The starting design was a nanobody (VHH) modelled against the protein with UniProt accession Q9LMT1, which it engaged mainly through CDR2 and CDR3. Every structure and binding outcome here was computed, and none was measured.

Target sequence: MLEKESDLTAMEKPNNKHAADSFSSEDLVSPVKKAKKSEEVSGGGEAVAAVGNREAEEDKPSFVSEEKKEFLVEADVAEDKGARHTMEDVWVVLPDASLDFPGTLRCAHFAIYDGHGGRLAAEFAKKHLHLNVLSAGLPRELLDVKVAKKAILEGFRKTDELLLQKSVSGGWQDGATAVCVWILDQKVFVANIGDAKAVLARSSTTNELGNHTEAGNPLKAIVLTREHKAIYPQERSRIQKSGGVISSNGRLQGRLEVSRAFGDRHFKKFGVSATPDIHAFELTERENFMILGCDGLWEVFGPSDAVGFVQKLLKEGLHVSTVSRRLVKEAVKERRCKDNCTAIVIVFKRV

Starting nanobody: QVQLVESGGGLVQAGGSLRLSCAASGFTFSSYAMGWYRQAPGKQRELVAAIYSKGSTRYGDFVKGRFTISRGNAKNTVYLQMNSLSVEDTAVYYCAAEVTTEDSETGWYYTEDYWGQGTQVTVSS

Predicted starting complex, target first:
Amino acid sequence: MLEKESDLTAMEKPNNKHAADSFSSEDLVSPVKKAKKSEEVSGGGEAVAAVGNREAEEDKPSFVSEEKKEFLVEADVAEDKGARHTMEDVWVVLPDASLDFPGTLRCAHFAIYDGHGGRLAAEFAKKHLHLNVLSAGLPRELLDVKVAKKAILEGFRKTDELLLQKSVSGGWQDGATAVCVWILDQKVFVANIGDAKAVLARSSTTNELGNHTEAGNPLKAIVLTREHKAIYPQERSRIQKSGGVISSNGRLQGRLEVSRAFGDRHFKKFGVSATPDIHAFELTERENFMILGCDGLWEVFGPSDAVGFVQKLLKEGLHVSTVSRRLVKEAVKERRCKDNCTAIVIVFKRV
Amino acid sequence: QVQLVESGGGLVQAGGSLRLSCAASGFTFSSYAMGWYRQAPGKQRELVAAIYSKGSTRYGDFVKGRFTISRGNAKNTVYLQMNSLSVEDTAVYYCAAEVTTEDSETGWYYTEDYWGQGTQVTVSS
Repeated sequence: MLEKESDLTAMEKPNNKHAADSFSSEDLVSPVKKAKKSEEVSGGGEAVAAVGNREAEEDKPSFVSEEKKEFLVEADVAEDKGARHTMEDVWVVLPDASLDFPGTLRCAHFAIYDGHGGRLAAEFAKKHLHLNVLSAGLPRELLDVKVAKKAILEGFRKTDELLLQKSVSGGWQDGATAVCVWILDQKVFVANIGDAKAVLARSSTTNELGNHTEAGNPLKAIVLTREHKAIYPQERSRIQKSGGVISSNGRLQGRLEVSRAFGDRHFKKFGVSATPDIHAFELTERENFMILGCDGLWEVFGPSDAVGFVQKLLKEGLHVSTVSRRLVKEAVKERRCKDNCTAIVIVFKRV
Repeated sequence: QVQLVESGGGLVQAGGSLRLSCAASGFTFSSYAMGWYRQAPGKQRELVAAIYSKGSTRYGDFVKGRFTISRGNAKNTVYLQMNSLSVEDTAVYYCAAEVTTEDSETGWYYTEDYWGQGTQVTVSS
């Protein structure tokens, strides 16, 4: 029986955005995401205030003269079916993601949903996840990392709950992985379920690399996401406790390779979870760009390889829209990626 | 402890063939891309071939179809079959992996490059 092809390739990308926002960079040292440290109003924010005047501790005087720097966020997406007849990747690019939740904090959102068994779960997540995160209390006025992470967690839970209800009534068996970014002011939150990946390109100090750079200094690739596959220890343990069987090919019940996803209704009872990993970091002058990609991209690019490819194009002065298209074209045309391939490039520019 | 151990190098006449092997340990081999690089005297190290976790391959321009990279995930081994060798292929050949490890303080996954000790390939005319 011939499969009916859904014509989703005609969807227009939202390329027109208004959303430049004005805030200076937080001087939080980017390698330290443990907000328990003293430099931000971390979980110890009251402890900071209780010190009365933190200027007694002293590593701050060297930064006192430096104001936060505003960052411009420019992003674009590219996609290609690869060798497949259908496109089951779905994406979101919202440089201004406030929707009906206005506030003083910049809010940007980017996501890739990699659908499997159809694109219905990925489309559902595109429509509902960000709204559910906003409705769950994503901060719009005063940034609080714990509140933001809690809103993201609840957004994922609610989205999957609603999707599973829709899947029952509609007979859907679709699932989708996700890699998502929210930018609130100068803080970046990365959340994932499944095997899509986010990679950060970050500059090094001259001493770490032992070379001065001019335009030639390589950026370090930092992977911000952990893959969720049934064979990995934490995931395997949850699945086995739920009565799931991981076959010799590494798949849950012989069918599902990922251990976390939206949807996949029939696998939820075997421990498939929509609970994301969430990481956060502060933007500084060291963070140059991020690459979000579905597993198709990363099957033909290592993280450092992709960062180097993108860095070269940005140094040539190419706009992010061209950069994202060239990255996906390289993956599909030159490197022969067989799967759907989608990439979002997010560039951080100091103004 | 990540370890990469090359074998199979040696002396071969022009037009001949060699097969290099690299045994890997200390990481989940099937999850990472593996590569072969080479360095001739006085030259920079250059990519010969890469193979990704699902089997996609990439070759340096100079290979021109003469070399084939493959992996045996059950044996944690990556191979380089080199055919039609010429004197210009004389170099030390290195096995490489880019492996990510979690920094427990940040939760970030830093990429690290690991290299074998190298194996000498010498092509005589």

Numbering runs sequentially along each chain, without an antibody scheme. In CDR3, Tyr109 paired its backbone with target Val223, while Trp108 lay against target Arg202, Ile222, Leu224 and Phe281. In CDR2, Tyr52 covered target Glu299, Val300 and Phe301, and Lys54 formed salt bridges with target Asp295 and Glu299. Each variant was made from, and compared with, the best design so far, called the incumbent.

## Variant 1: S31R

The predicted outcome of S31R for target engagement was essentially no change. In CDR1, Ser31 had hydrogen bonded to target Tyr232. Arginine kept that bond and added packing, but the pose shifted and binder Lys54 lost its salt bridge to target Asp295. Gains and losses may have cancelled, and the starting design stayed.

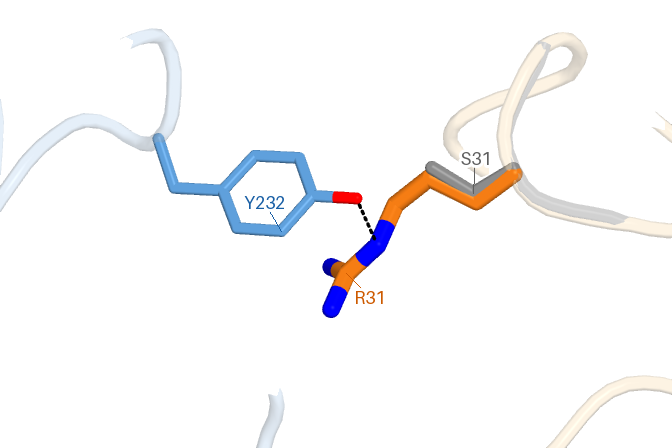
S31R beside target Tyr232, with the old side chain gray, the new one orange and target residues blue. Each close-up shows one of several predicted models, with close polar atoms joined by dashes; a bond that most other predictions lack is treated as absent in the text.

## Variant 2: Y52V, E105Q, T106Q, W108F

Under Y52V, E105Q, T106Q and W108F, predicted affinity fell steeply. No reliable pose emerged, so the new contacts were unknown. Valine could hardly have covered the surface around target Val300 as Tyr52 had, a plausible cause that this combination did not isolate. All were discarded.

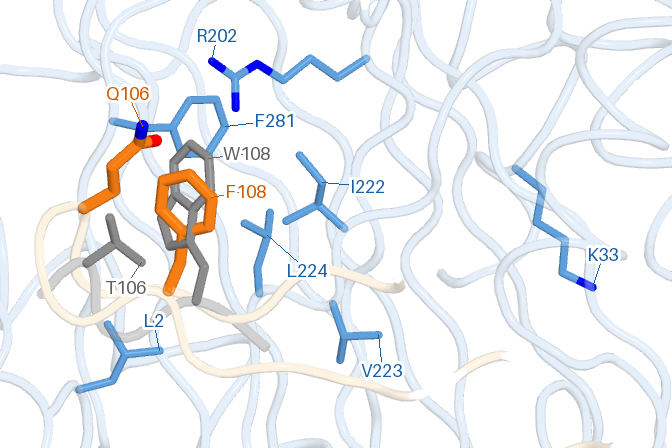
W108F and T106Q with target Arg202, Ile222, Leu224 and Phe281.

## Variant 3: S31R, A50Y, F62S

With S31R, A50Y and F62S, binding was expected to decrease relative to the incumbent. The binder could not be placed with confidence. Since S31R alone had been neutral, suspicion fell on the other mutations. Neither Ala50 nor Phe62 had steadily contacted the target, so replacing them may have disturbed the nanobody's own packing. The starting design remained.

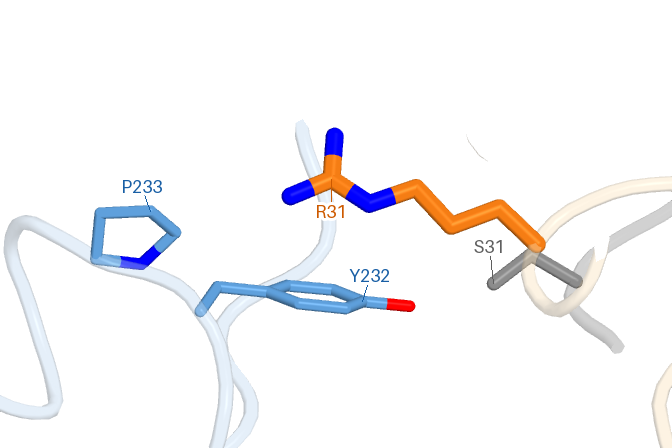
S31R near target Tyr232 and Pro233.

## Variant 4: F27S, T100E, W108F, Y109W, D113Y

For F27S, T100E, W108F, Y109W and D113Y, the predicted outcome was a large gain of affinity. Thr100 had only grazed target Val223, whereas the longer, negatively charged Glu100 formed a salt bridge with target Arg226. Trp109 lay against that same arginine and preserved the backbone bond to target Val223. Phe108 still covered the hydrophobic target residues Ile222 and Leu224, exchanging Arg202 and Phe281 for His279. Tyr113 brushed target Ser304 and Asp305, and position 27 remained without steady contact.

In the shifted pose, binder Asp103 gained a salt bridge to target Lys220, while binder Lys54 lost its bridge to target Glu299. Better charge pairing along CDR3 may have helped, although no single mutation could be credited. This variant became the incumbent.

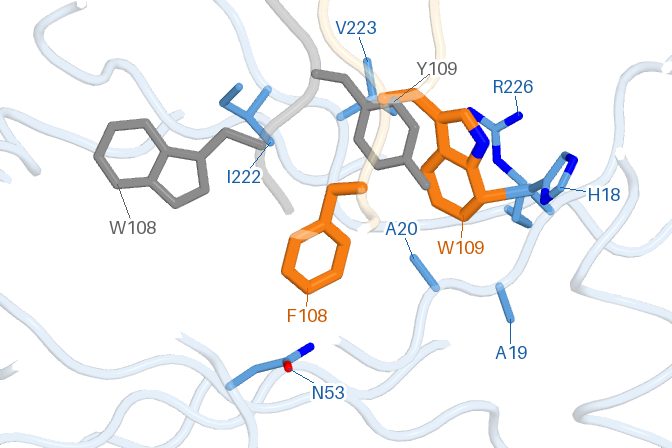
W108F and Y109W with target Ile222, Val223 and Arg226.

## Variant 5: T101V, S104D, W109Y

The computed outcome of T101V, S104D and W109Y was probably a loss of engagement. Binder positions 101 and 104 made no lasting contact before or after. Tyr109 retained the backbone bond to target Val223, but packed against target Asn15 instead of Val223 and Arg226. The broader tryptophan ring may have suited that surface better, and the incumbent was kept.

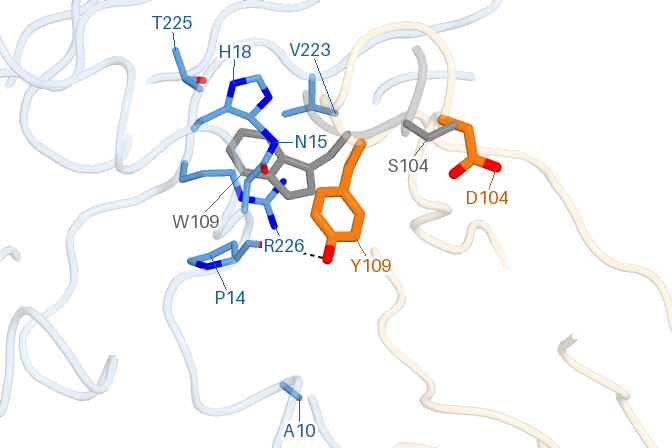
W109Y and S104D with target Asn15, Val223 and Arg226.

## Variant 6: G107L, F108M

Under G107L and F108M, modelled affinity dropped sharply, and no dependable pose was found. Gly107 had made no steady contact, but glycine permits backbone shapes that leucine disfavors. Methionine also replaced the flat ring that had rested on target Ile222, Leu224 and His279. Either change could have unsettled CDR3, and neither was retained.

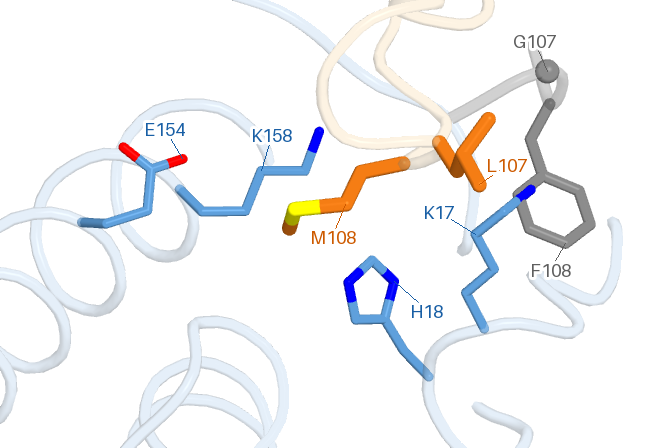
F108M and G107L with target Lys17, His18, Glu154 and Lys158.

## Variant 7: T28I, T106I, W109Y

Once T28I, T106I and W109Y were introduced, binding was expected to weaken. Ile28 found no steady partner, while Ile106 packed against target Ile222, which threonine had only skimmed. Tyr109 kept its backbone bond and its contact with target Arg226, but again lost packing against target Val223. The bridge from binder Asp103 to target Lys220 also disappeared. These losses may have outweighed new contacts elsewhere, and the incumbent stood.

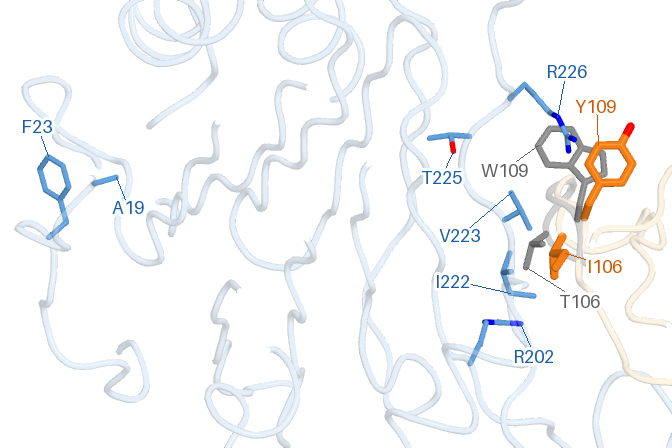
W109Y and T106I with target Arg202, Ile222, Val223 and Arg226.

## Variant 8: T28I, S104E

For T28I and S104E, the prediction was a gain of affinity. Neither position contacted the target steadily before or after, so although the pose shifted, direct contacts did not explain the result. Both mutations were carried forward in the new incumbent.

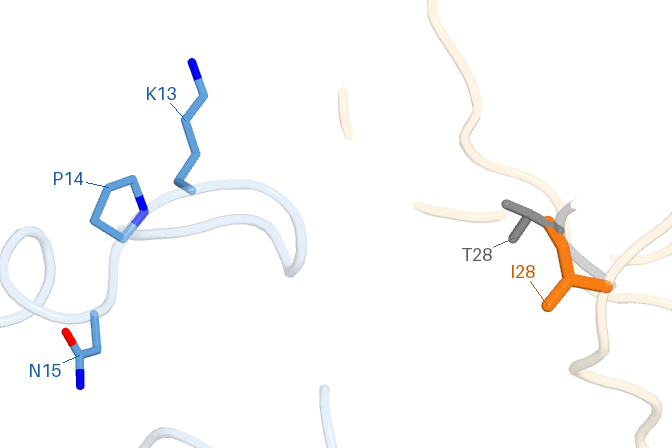
T28I with target Lys13, Pro14 and Asn15.

## Variant 9: F29E, G60A

The modelled outcome of F29E and G60A was no appreciable change in engagement. Binder position 29 stayed out of contact, and framework Ala60 only grazed target Met1. Binder Gln1 picked up contacts with target Pro14 and Asn16, without evident benefit. The pair was not adopted.

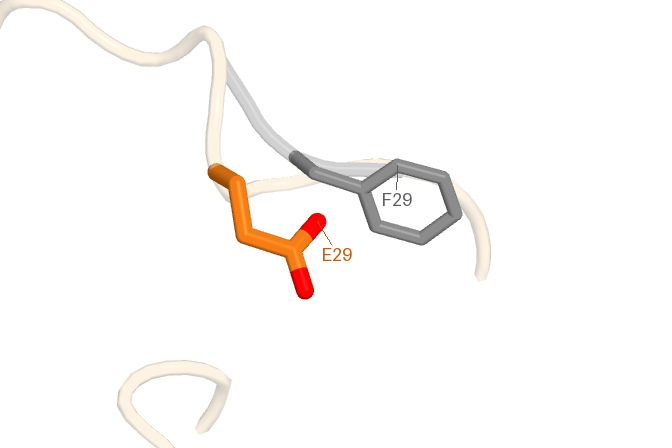
F29E, with no target residue close enough to be drawn.

## Variant 10: Y32L, Y110D

Under Y32L and Y110D, predicted affinity moved far downward. Leu32 still met target Pro303 and Asp110 still met target Lys220, as the tyrosines had. The pose shifted, however, breaking the salt bridges from binder Asp103 to target Lys220 and from binder Glu105 to target Arg202 and Arg286. One or both rings may have supported the arrangement those bridges needed. The incumbent was unchanged.

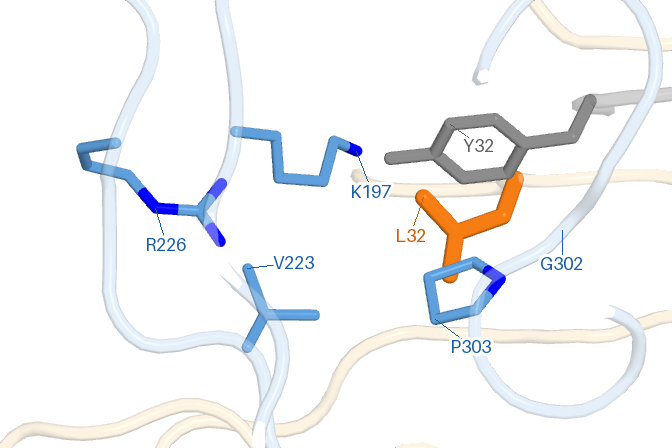
Y32L with target Arg226, Gly302 and Pro303.

## Variant 11: F29E

With F29E alone, binding was expected to increase slightly over the incumbent. Neither phenylalanine nor glutamate made steady contact from this CDR1 position, so the contacts left the small gain unexplained. The variant, with its shifted pose, became the incumbent.

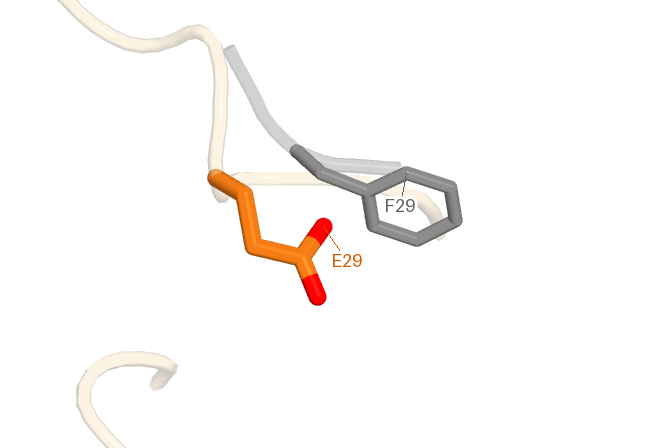
F29E, with no target residue within drawing range.

## Variant 12: G107V

For G107V, the predicted outcome was a loss of affinity. Gly107 had lightly touched target Lys4, whereas valine packed against target Asp21, Ser22 and Lys37 in an altered pose. The added packing did not help. Together with the earlier leucine variant, this suggested that the loop benefited from glycine's small size or flexibility. Gly107 stayed.

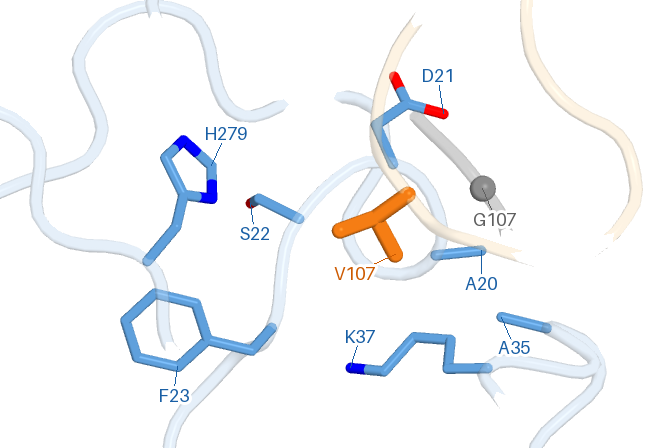
G107V with target Asp21, Ser22 and Lys37.

## Variant 13: E29F, A50V

The computed outcome of E29F and A50V was roughly unchanged engagement. Neither binder position had a steady target partner before or after. Restoring Phe29 at no clear cost fitted a minor role for that site, although A50V could have masked an effect. The incumbent was retained.

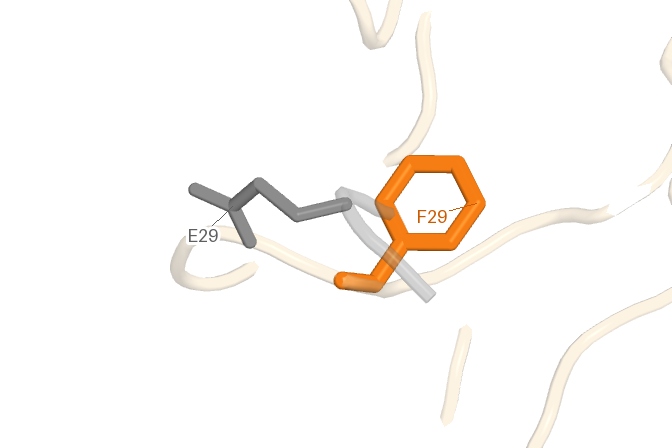
E29F, with no target residue near enough to show.

## Variant 14: E102Y

Under E102Y, expected affinity declined. In CDR3, Glu102 had only brushed target Pro14 and Asn16. Tyrosine packed against target Ala19, Ser22 and Phe23 and hydrogen bonded to the backbone there, but the pose moved and binder Trp109 lost its packing against target Val223. The new contacts may have come at the expense of a more useful one. E102Y was dropped.

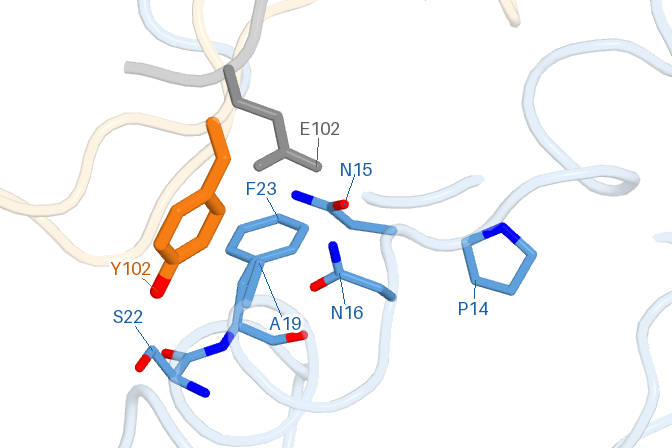
E102Y with target Ala19, Ser22 and Phe23.

## The resulting design

The best design was variant 11, predicted to bind far better than the start and modelled with a confident interface. It carried F27S, T28I, F29E, T100E, S104E, W108F, Y109W and D113Y.

Final nanobody: QVQLVESGGGLVQAGGSLRLSCAASGSIESSYAMGWYRQAPGKQRELVAAIYSKGSTRYGDFVKGRFTISRGNAKNTVYLQMNSLSVEDTAVYYCAAEVETEDEETGFWYTEYYWGQGTQVTVSS

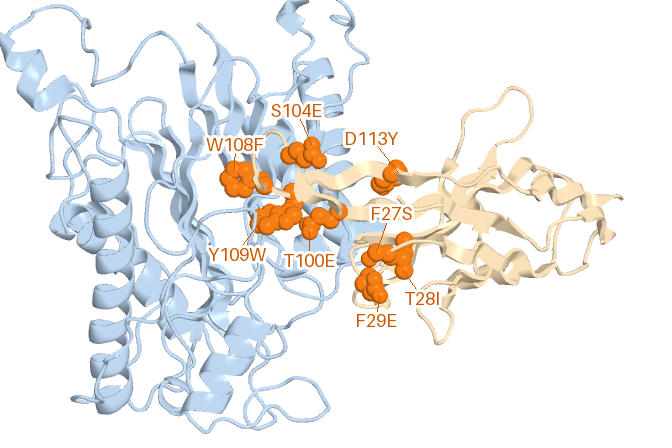
The whole final complex, with the target pale blue, the binder pale orange and side chains that differ from the start as orange spheres.

## What the predictions favored

The predictions favored an aromatic CDR3 segment laid along the target strand from Lys220 to Val223. Binder Phe108 covered target Ile222 and Leu224, Trp109 combined a backbone bond with packing at target Val223, and Tyr110 rested on target Lys220 and Ile222. Acidic side chains answered the surrounding positive charges: binder Glu100 paired with target Arg226, Asp103 with target Lys220, and Glu105 with target Arg202 and Arg286. Across target Glu299 to Ser304, binder Tyr32 and Tyr52 supplied rings, while binder Glu98 and Thr111 supplied hydrogen bonds.

The predictions disfavored bulk at binder position 107 and tyrosine at 102. With less certainty, because the mutations came in groups, they also disfavored tyrosine in place of Trp109 and removal of the rings at binder positions 32, 52, 108 and 110. Extra contacts with the target's N-terminal region brought no reliable predicted benefit, so the favored course was to preserve the strand packing and the salt bridges around it.